# Swapping antibody residues against a Bacillota cupin domain-containing protein

Target, the cupin domain-containing protein: MYGKGRAFTHCTLQPGCSIGFHLHENESETYYIYSGTGEFNDNGVISTVSAGDVTFTGAGEGHGLKNIGSEPLEFIALILYK

Starting antibody Fv: VH: QVQLVQSGAEVKKPGSSVKVSCKASGGTFINVAVSWVRQAPGQGLEWMGWIMTIYGTTNYAQKFQGRVIITADESSNTAYMELNSLKSEDTAVYYCAKSPSPIFRLNGPPRYRFPHIWGQGTMVTVSS VL: DIVLTQTPLSLPVSLGDQASISCRSSQSLLDSKGDNELHWYLQKPGQSPKLLIYKGSKRLSGVPDRFSGSGSGTDFTLKISRVEAEDLGVYFCSQTVNDRSVTFGAGTKLELK

A model of the two together, with the target as the first chain:
């Protein structure tokens, strides 16, 4: 990542699994949803996400993601430094 | 966590202009709608306009068209509202508010434009 | 412009009462994705507005479950199942269905009898 980021990874959440709400300090995180259905928490505002959706969480902000579907939730996570 | 911190109270003469700043602390103005809403003493909330920071595009309420300029500076994480040709009826508390970050799909407009996080407000008094 | 009409404008209550506030829109607030673009805010004296309910019925994380929003299209209701002292203030509905205007209702003052 040339010191510009720390992650560009394919991630999987099994049904009912989640990434709990958390803050990002001095970094941003982007999720590109590849398949499945998730519940995205953006600083307390909840949205449903599915294939083709892209989320962005800026430095100092928080987010979470939960698989609310019956299939694996597949996504790409990109973390870039501020 | 996220706070919007606005510039201090101002006293202005009729015919002058005011520019209020709104800085995001512990958060960001990237990819959001930043709204400006005012409240005259004892009155309700009046939307003035917003800026979509990803494109720099603005929409102004018809009442303020031609008198208001809303801008944002991503490098300083600060939004601005300038109101020109002030009148006594412009005496109000001026709030900034940011939307949630949108869920993007190809070429789709942001769906999350509603005010979520609000600044503390800036009192602007217009008097002779 | 879309007009939001709130009723009542003043709602006197006793603590522990159920409260119900109506917001009626001159046009449908249902967007092309099937979401109702109607939101509820509480403003306590001397404070900025706080978001309670977004998109008709969705409660912001951290808002007590005694608050609920309902309705669709043009008719919306905010209910408080058991009013507490911290719930007193002015409630505003707001719409964001299009790009050209955002409007607020006139407000409903929830106050003690």
């Amino acid at each position: 990542m040339y010191g510009k980021g720390r992650a560009f990874t394919h991630c999987t959440l099994q049904p009912g699994c989640s990434i709990g709400f958390h803050l990002h300090e001095n970094e941003s995180e982007t999720y590109y949803i590849y398949s499945g259905t998730g519940e995205f928490n953006d600083n307390g505002v909840i949205s449903t996400v599915s294939a083709g959706d892209v989320t962005f969480t800026g430095a100092g902000e928080g987010h979470g993601l939960k698989n609310i579907g019956s299939e694996p939730l597949e996504f790409i996570a990109l973390i870039l430094y501020k | 966590q996220v706070q919007l911190v606005q510039s201090g109270a101002e006293v202005k003469k009729p015919g002058s202009s005011v520019k209020v700043s709104c800085k995001a602390s512990g958060g960001t103005f990237i990819n959001v709608a930043v709204s400006w809403v005012r409240q005259a003493p004892g009155q309700g909330l009046e939307w003035m306009g917003w800026i979509m920071t990803i494109y720099g595009t603005t929409n102004y309420a018809q009442k303020f068209q031609g008198r208001v300029i809303i801008t944002a500076d991503e490098s300083s994480n600060t939004a601005y509202m300038e109101l020109n040709s002030l009148k006594s009826e412009d005496t109000a508390v001026y709030y900034c508010a940011k939307s949630p970050s949108p869920i993007f799909r190809l070429n789709g407009p942001p769906r999350y434009r509603f005010p979520h996080i609000w600044g503390q407000g800036t009192m602007v008094t217009v008097s002779s | 412009d879309i007009v939001l009409t709130q009723t009542p404008l003043s709602l006197p209550v006793s603590l522990g009462d159920q409260a119900s506030i109506s917001c009626r829109s001159s046009q449908s607030l249902l967007d092309s994705k099937g979401d109702n673009e109607l939101h509820w805010y509480l403003q306590k004296p001397g404070q900025s507005p706080k978001l309670l309910i977004y998109k008709g019925s969705k409660r912001l994380s951290g808002v007590p479950d005694r608050f609920s929003g309902s309705g669709s299209g043009t008719d919306f209701t905010l209910k408080i199942s058991r009013v507490e002292a911290e719930d007193l203030g002015v409630y505003f509905c707001s719409q964001t269905v299009n790009d050209r205007s955002v409007t607020f209702g006139a407000g409903t003052k929830l106050e003690l009898k």

The site lies between target Phe40 and Glu61, where strands and loops mix hydrophobic and acidic side chains. Antibody residues are labelled heavy or light and numbered sequentially along each chain. All structures and binding effects here are computed, not measured. Each mutant is made from and compared with the baseline, the best design so far.

## Heavy F104N and R105Y

Heavy Phe104 pairs backbones with target Val54, and heavy Arg105 forms a salt bridge with target Asp53. Do these swaps improve recognition?

Result: No, predicted recognition worsens. The mutant cannot be placed reliably. Losing the charge opposite Asp53 is a plausible cause, though neither swap is isolated.

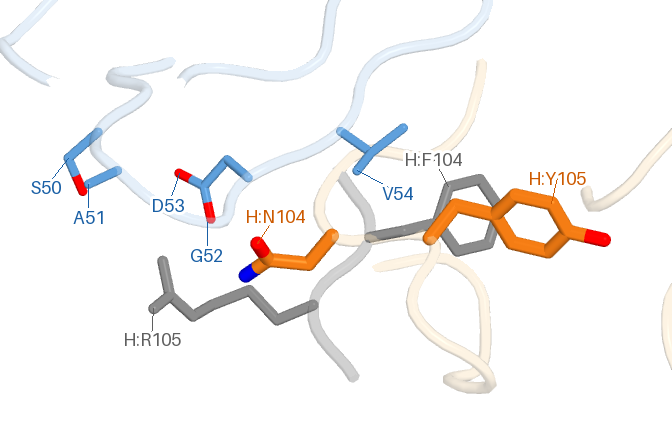
Heavy F104N and R105Y near target Asp53 and Val54, with old side chains gray, new ones orange and target residues blue. In every panel, a dashed line is a polar contact in that particular model; a bond that most other predictions lack is treated as absent in the text.

## Heavy G27S and I30V

Heavy Gly27 grazes target Ala59 and Glu61, while heavy Ile30 rests against target Phe56. Do these swaps make the binder less effective?

Result: Yes, it is predicted to be less effective. Its placement is uncertain. Valine may reach Phe56 poorly, or the loop may need glycine's flexibility.

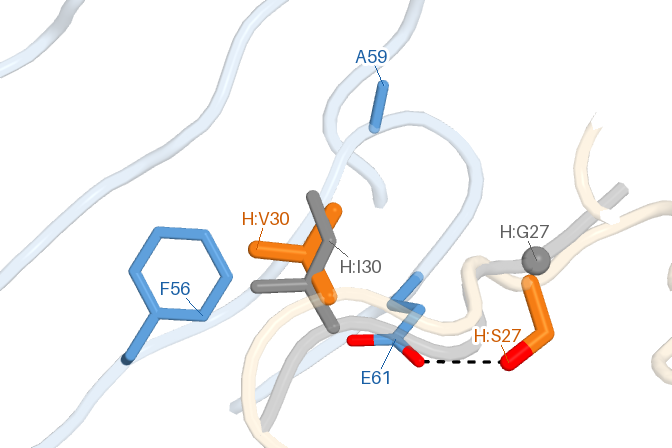
Heavy G27S and I30V near target Phe56, Ala59 and Glu61.

## Heavy G108D and H116Y, light V97F

Heavy His116 lies against target Asn43 and Val45; the other two residues lack steady contacts. Do these swaps raise binding?

Result: They don't; predicted binding is about flat, and the baseline stays. Heavy Tyr116 keeps Val45 and hydrogen-bonds to the Asn43 backbone, but heavy Tyr112 loses its bond to target Ser47. Gains and losses may cancel.

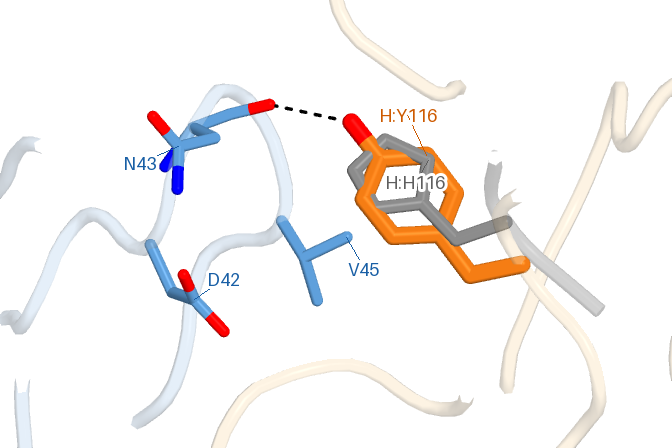
Heavy H116Y near target Asp42, Asn43 and Val45.

## Heavy Y112H, light Y54L

Heavy Tyr112 hydrogen-bonds to target Ser47. Light Tyr54 touches target Val45 and bonds to the Ile46 backbone. Is this a gain-of-binding mutant?

Result: No, it is predicted to be roughly neutral and is not kept. Histidine preserves the Ser47 bond, while leucine only brushes Val45. New hydrogen bonds elsewhere, including heavy Ser101 to target Glu61, may compensate.

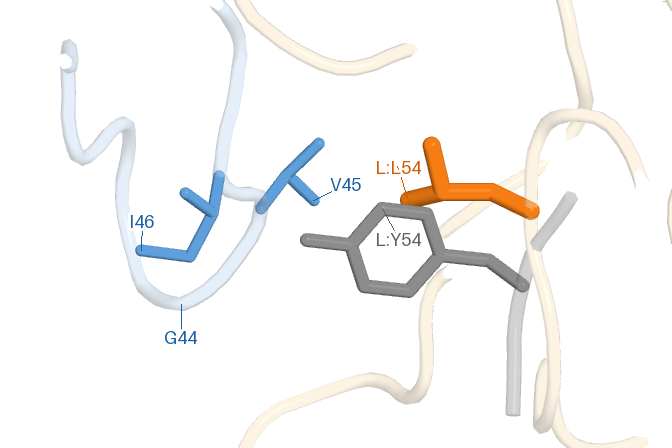
Light Y54L near target Gly44, Val45 and Ile46.

## Heavy I103W

Heavy Ile103 nestles among target Phe40, Ser47, Val49 and Asp53. Would tryptophan be a gain or a loss?

Result: A predicted loss. No dependable binding arrangement emerges. The double ring is probably too bulky for a patch that accommodates isoleucine.

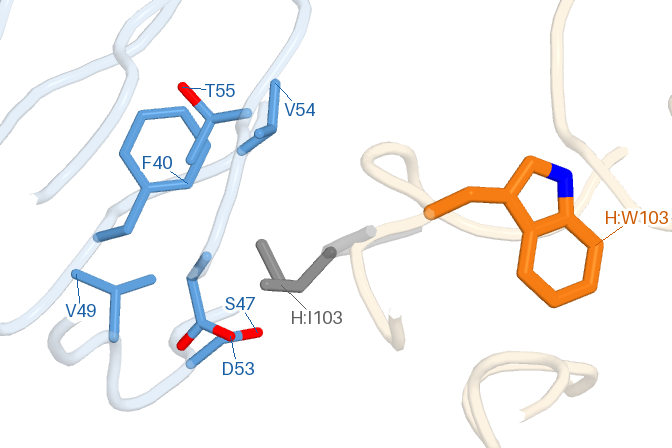
Heavy I103W near target Phe40, Ser47, Val49 and Asp53.

## Heavy I103L, F104Y and F114V

Heavy Ile103 occupies that same patch, heavy Phe104 pairs with target Val54, and heavy Phe114 leans on target Val45. Do these swaps push affinity up or down?

Result: Down, by prediction. The new contacts are unresolved. Altered branching or a smaller side chain beside Val45 could loosen the fit.

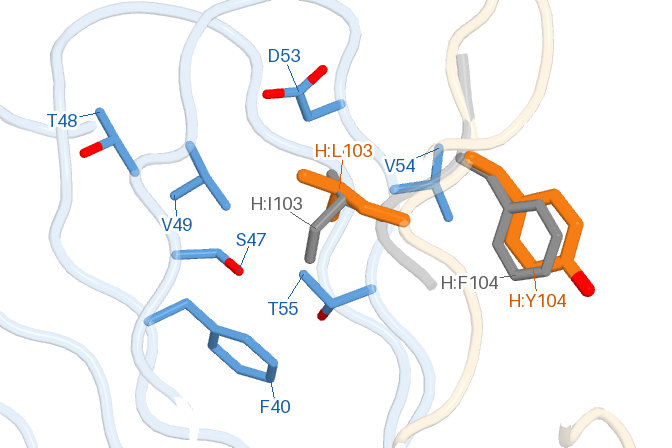
Heavy I103L and F104Y near target Phe40, Val49 and Val54.

## Heavy S101T and R105L, light K58V

The heavy Ser101 backbone bonds to target Asp42, heavy Arg105 pairs with target Asp53, and light Lys58 skims target Ile46. Do these swaps improve recognition?

Result: No, computed recognition worsens, with no trustworthy placement. Leucine cannot form the Asp53 salt bridge, again a suspect, although the other swaps may contribute.

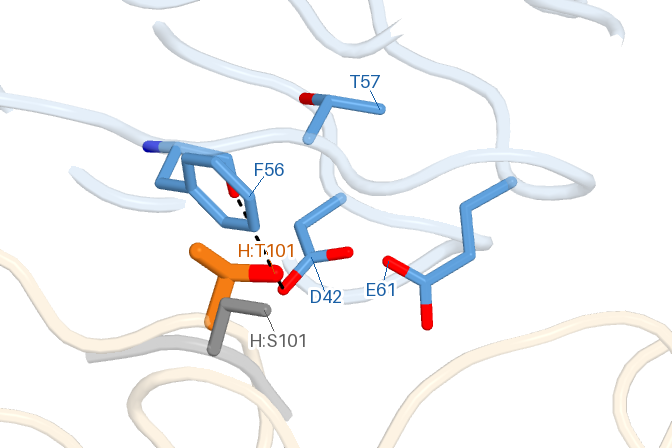
Heavy S101T near target Asp42, Phe56 and Glu61.

## Heavy T28V and F104W

Heavy Thr28 touches target Gly58 and Glu61, bonding to the latter through its own backbone. Heavy Phe104 pairs with target Val54. Do these swaps make the binder less effective?

Result: No; it is modelled as about equally effective, and the baseline stands. Valine keeps only Gly58, while tryptophan retains the backbone bond and adds packing against Val54, perhaps offsetting the loss.

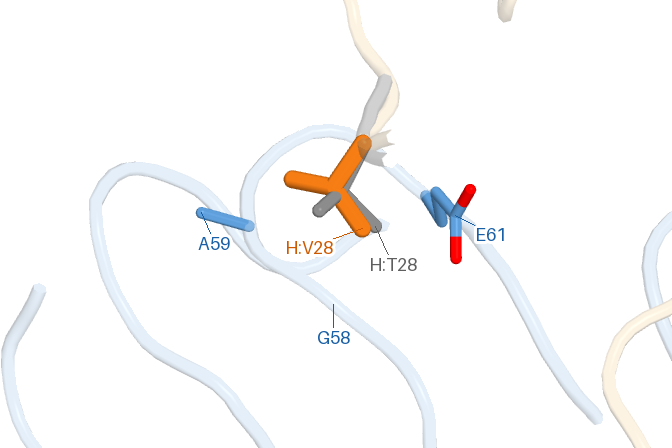
Heavy T28V near target Gly58, Ala59 and Glu61.

## Heavy R113Q

Heavy Arg113, in CDR-H3, has no lasting target contact. Does glutamine raise binding?

Result: It does in the prediction, and this becomes the baseline. Glutamine merely grazes target Ser47, but heavy Leu106 now touches target Tyr32 and pairs backbones with target Gly52, while hydrogen bonds to target Ser47 and Gly44 disappear. The benefit is probably indirect, through loop shape.

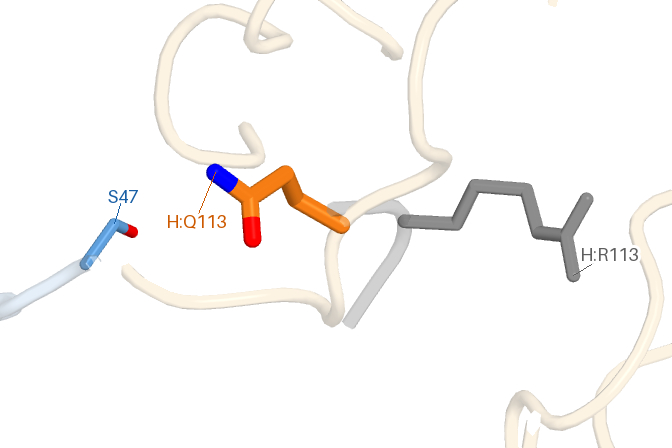
Heavy R113Q near target Ser47.

## Heavy V32H and P102F, light D99P

Heavy Pro102 brushes target Val54; heavy Val32 and light Asp99 have no steady target partners. Is this a gain-of-binding mutant?

Result: Yes, it gains predicted binding, and all three swaps carry forward. Heavy His32 hydrogen-bonds to target Glu61, which valine's side chain cannot do, and heavy Asn31 bonds to the target Phe56 backbone. The phenylalanine and proline add little contact, so histidine is a plausible but unproven contributor.

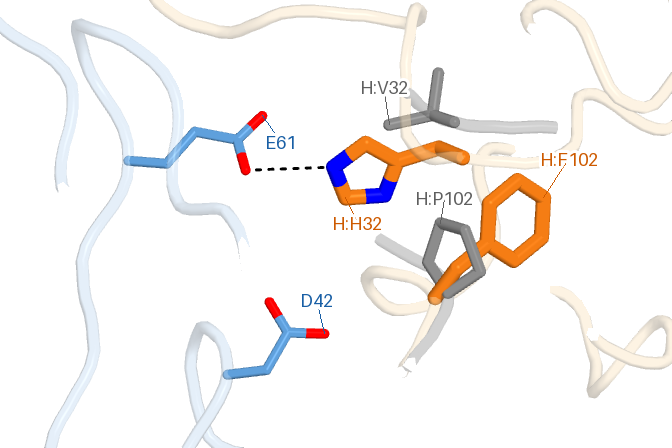
Heavy V32H and P102F near target Asp42 and Glu61.

## Heavy M52N, S101K and Q113K

Heavy Ser101 now bonds to target Asp42 and the Phe56 backbone; the other two lack stable contacts. Would these swaps be a gain or a loss?

Result: A computed loss. Heavy Lys101 forms salt bridges with target Asp42 and Glu61, yet heavy Ile103 and Phe104 lose some packing. The contacts do not clearly explain the outcome. Restoring positive charge at heavy 113 may undo the earlier benefit.

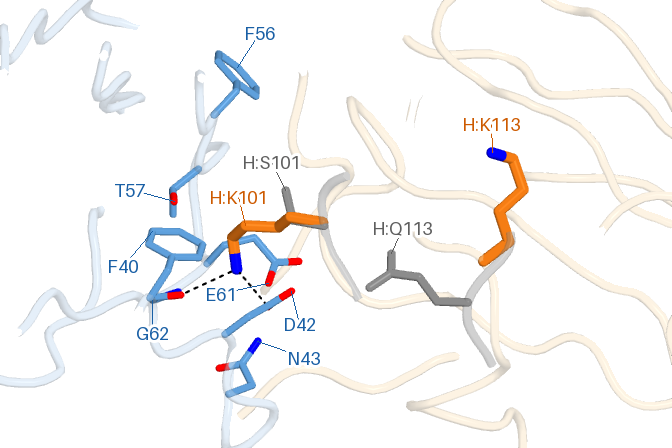
Heavy S101K and Q113K with target Phe40, Asp42 and Glu61.

## Heavy G26S, K98N and R105F

Heavy Gly26 skims the target loop around Gly60. Heavy Lys98 and Arg105 form salt bridges with target Glu61 and Asp53, respectively. Do these swaps push affinity up or down?

Result: Predicted affinity goes down. Serine bonds to the Gly60 backbone and phenylalanine still touches Asp53, but both salt bridges vanish, along with arginine's bond to the target Thr48 backbone. Those losses likely dominate.

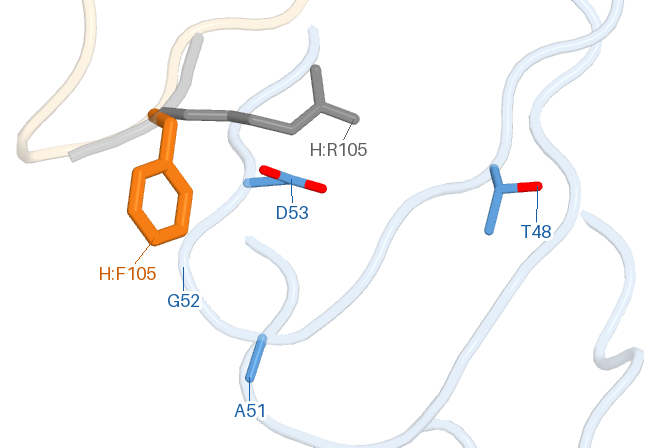
Heavy R105F near target Thr48 and Asp53.

## Heavy H32S, light V97Y

Heavy His32 hydrogen-bonds to target Glu61; light Val97 has no regular contact. Do these swaps improve recognition?

Result: No, modelled recognition worsens. Neither new residue engages the target steadily, and heavy Thr28 also loses its Glu61 bond. Serine may be too short to replace histidine.

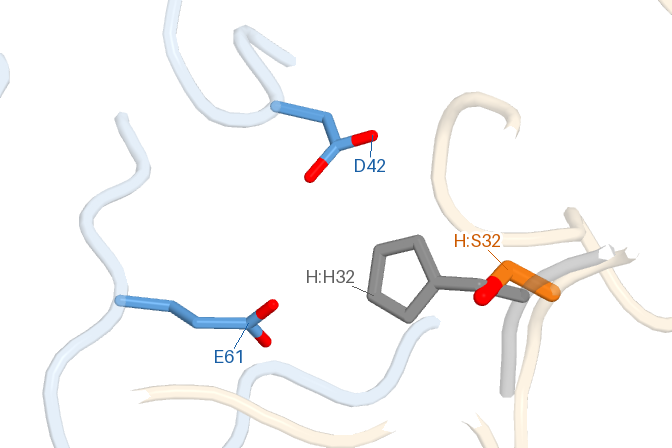
Heavy H32S near target Asp42 and Glu61.

## Heavy L106R

Heavy Leu106 now only brushes target Gly52. Does arginine make the binder less effective?

Result: No, it is predicted to be more effective and becomes the baseline. Heavy Arg106 lies against Gly52 and hydrogen-bonds to the target Ala51 backbone. Its length and polar tip probably suit this exposed backbone better than leucine does.

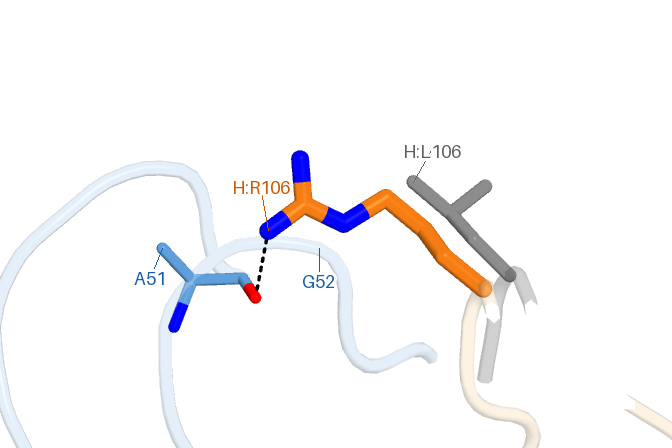
Heavy L106R near target Ala51 and Gly52.

## Heavy R106L and F114P, light G56A

Heavy Arg106 engages target Ala51 and Gly52, heavy Phe114 grazes target Val45, and light Gly56 lacks steady contact. Do these swaps raise binding?

Result: They don't; predicted binding falls sharply. Leucine keeps Gly52 but loses the Ala51 bond, reversing a favorable swap. Proline leaves Val45 and may also distort CDR-H3.

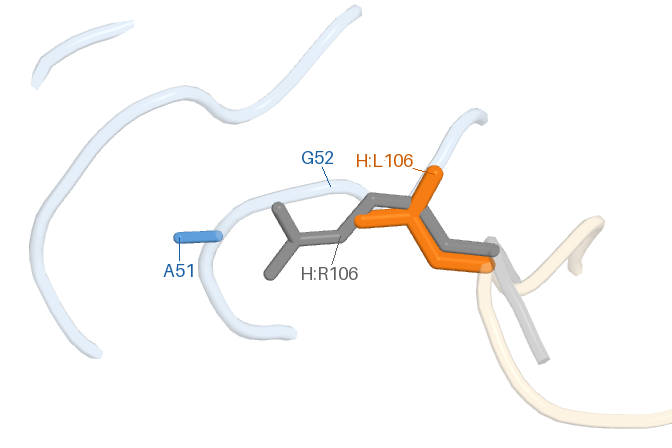
Heavy R106L near target Ala51 and Gly52.

## Heavy Y55D and F102V

Heavy Tyr55, in CDR-H2, has no persistent contact, and heavy Phe102 skims target Val54. Is this a gain-of-binding mutant?

Result: Yes, it gains computed binding, and both swaps are kept. Neither new residue adds contact. Heavy Thr28 settles against target Gly58 and Glu61, and heavy Ser101 adds a bond to target Asp42, while bonds to the target Phe56 backbone disappear. These mixed shifts leave the cause unclear.

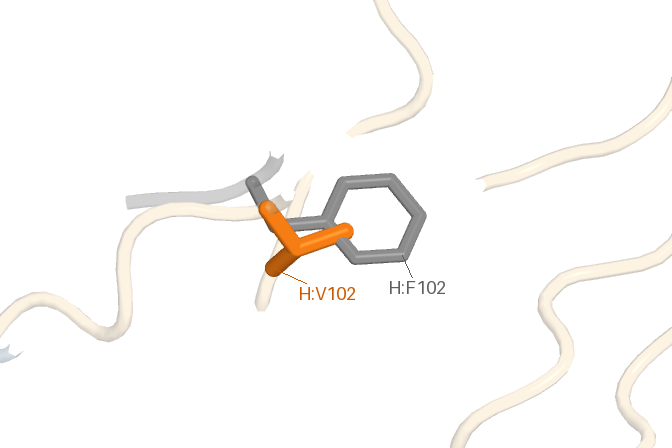
Heavy F102V, with no target residue close enough to draw.

## Heavy H32T and R106L

Heavy His32 now grazes target Glu61, and heavy Arg106 rests on target Gly52. Would these swaps be a gain or a loss?

Result: A large predicted loss. Threonine has no steady contact, leucine only brushes target Tyr32 and Gly52, and heavy Arg105 loses its bond to the target Thr48 backbone. Removing arginine probably contributes, though its share is not isolated.

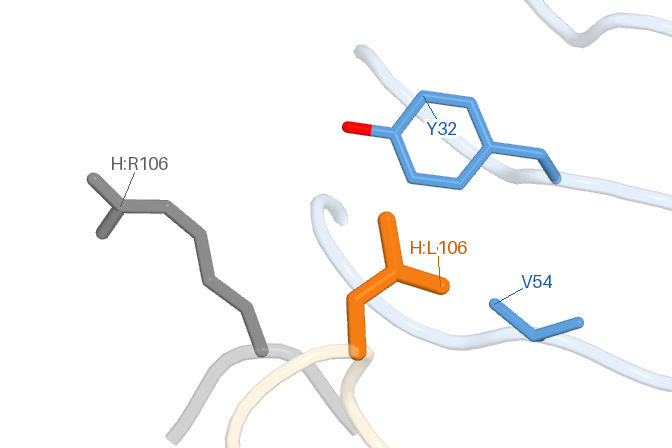
Heavy R106L near target Tyr32 and Val54, with the old binder laid onto the new pose.

## What this target wants

The best design carries heavy V32H, Y55D, P102V, L106R and R113Q with light D99P. It is predicted to bind far better than the start, with a confidently modelled interface.

Final sequence: VH: QVQLVQSGAEVKKPGSSVKVSCKASGGTFINHAVSWVRQAPGQGLEWMGWIMTIDGTTNYAQKFQGRVIITADESSNTAYMELNSLKSEDTAVYYCAKSPSVIFRRNGPPRYQFPHIWGQGTMVTVSS VL: DIVLTQTPLSLPVSLGDQASISCRSSQSLLDSKGDNELHWYLQKPGQSPKLLIYKGSKRLSGVPDRFSGSGSGTDFTLKISRVEAEDLGVYFCSQTVNPRSVTFGAGTKLELK

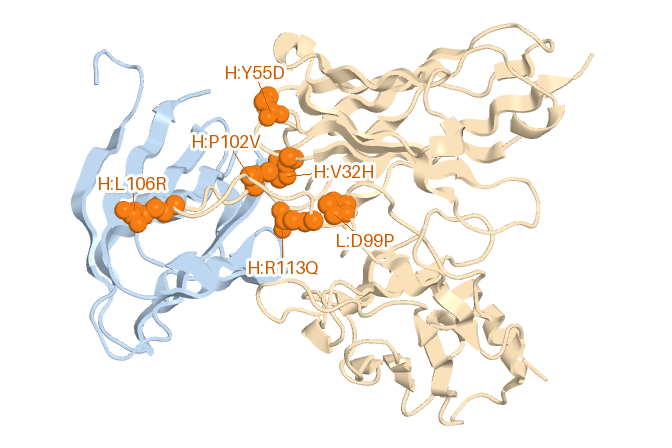
The final complex, with the target pale blue, the binder pale orange and side chains that differ from the start as orange spheres.

The predictions favor an interface centred on CDR-H3, with well-placed positive charges: heavy Lys98 opposite target Glu61, heavy Arg105 opposite target Asp53, and heavy Arg106 beside target Gly52. They favor small, polar heavy Ser101 at target Asp42, compact heavy Ile103 against target Val49, and backbone pairing from heavy 104 to target Val54, which phenylalanine and tryptophan both maintain.

Around this core, heavy Ile30 and Asn31 cover target Phe56, while the rings of heavy Pro100, Phe114 and His116 and light Tyr54 surround target Val45. Histidine at heavy 32 and glutamine at heavy 113 appear preferable despite little final contact.

The predictions argue against bulk at heavy 103, removing the salt bridges, or returning to leucine at heavy 106. Lysine at heavy 101 and proline at heavy 114 are also suspect, although each appears only alongside other swaps.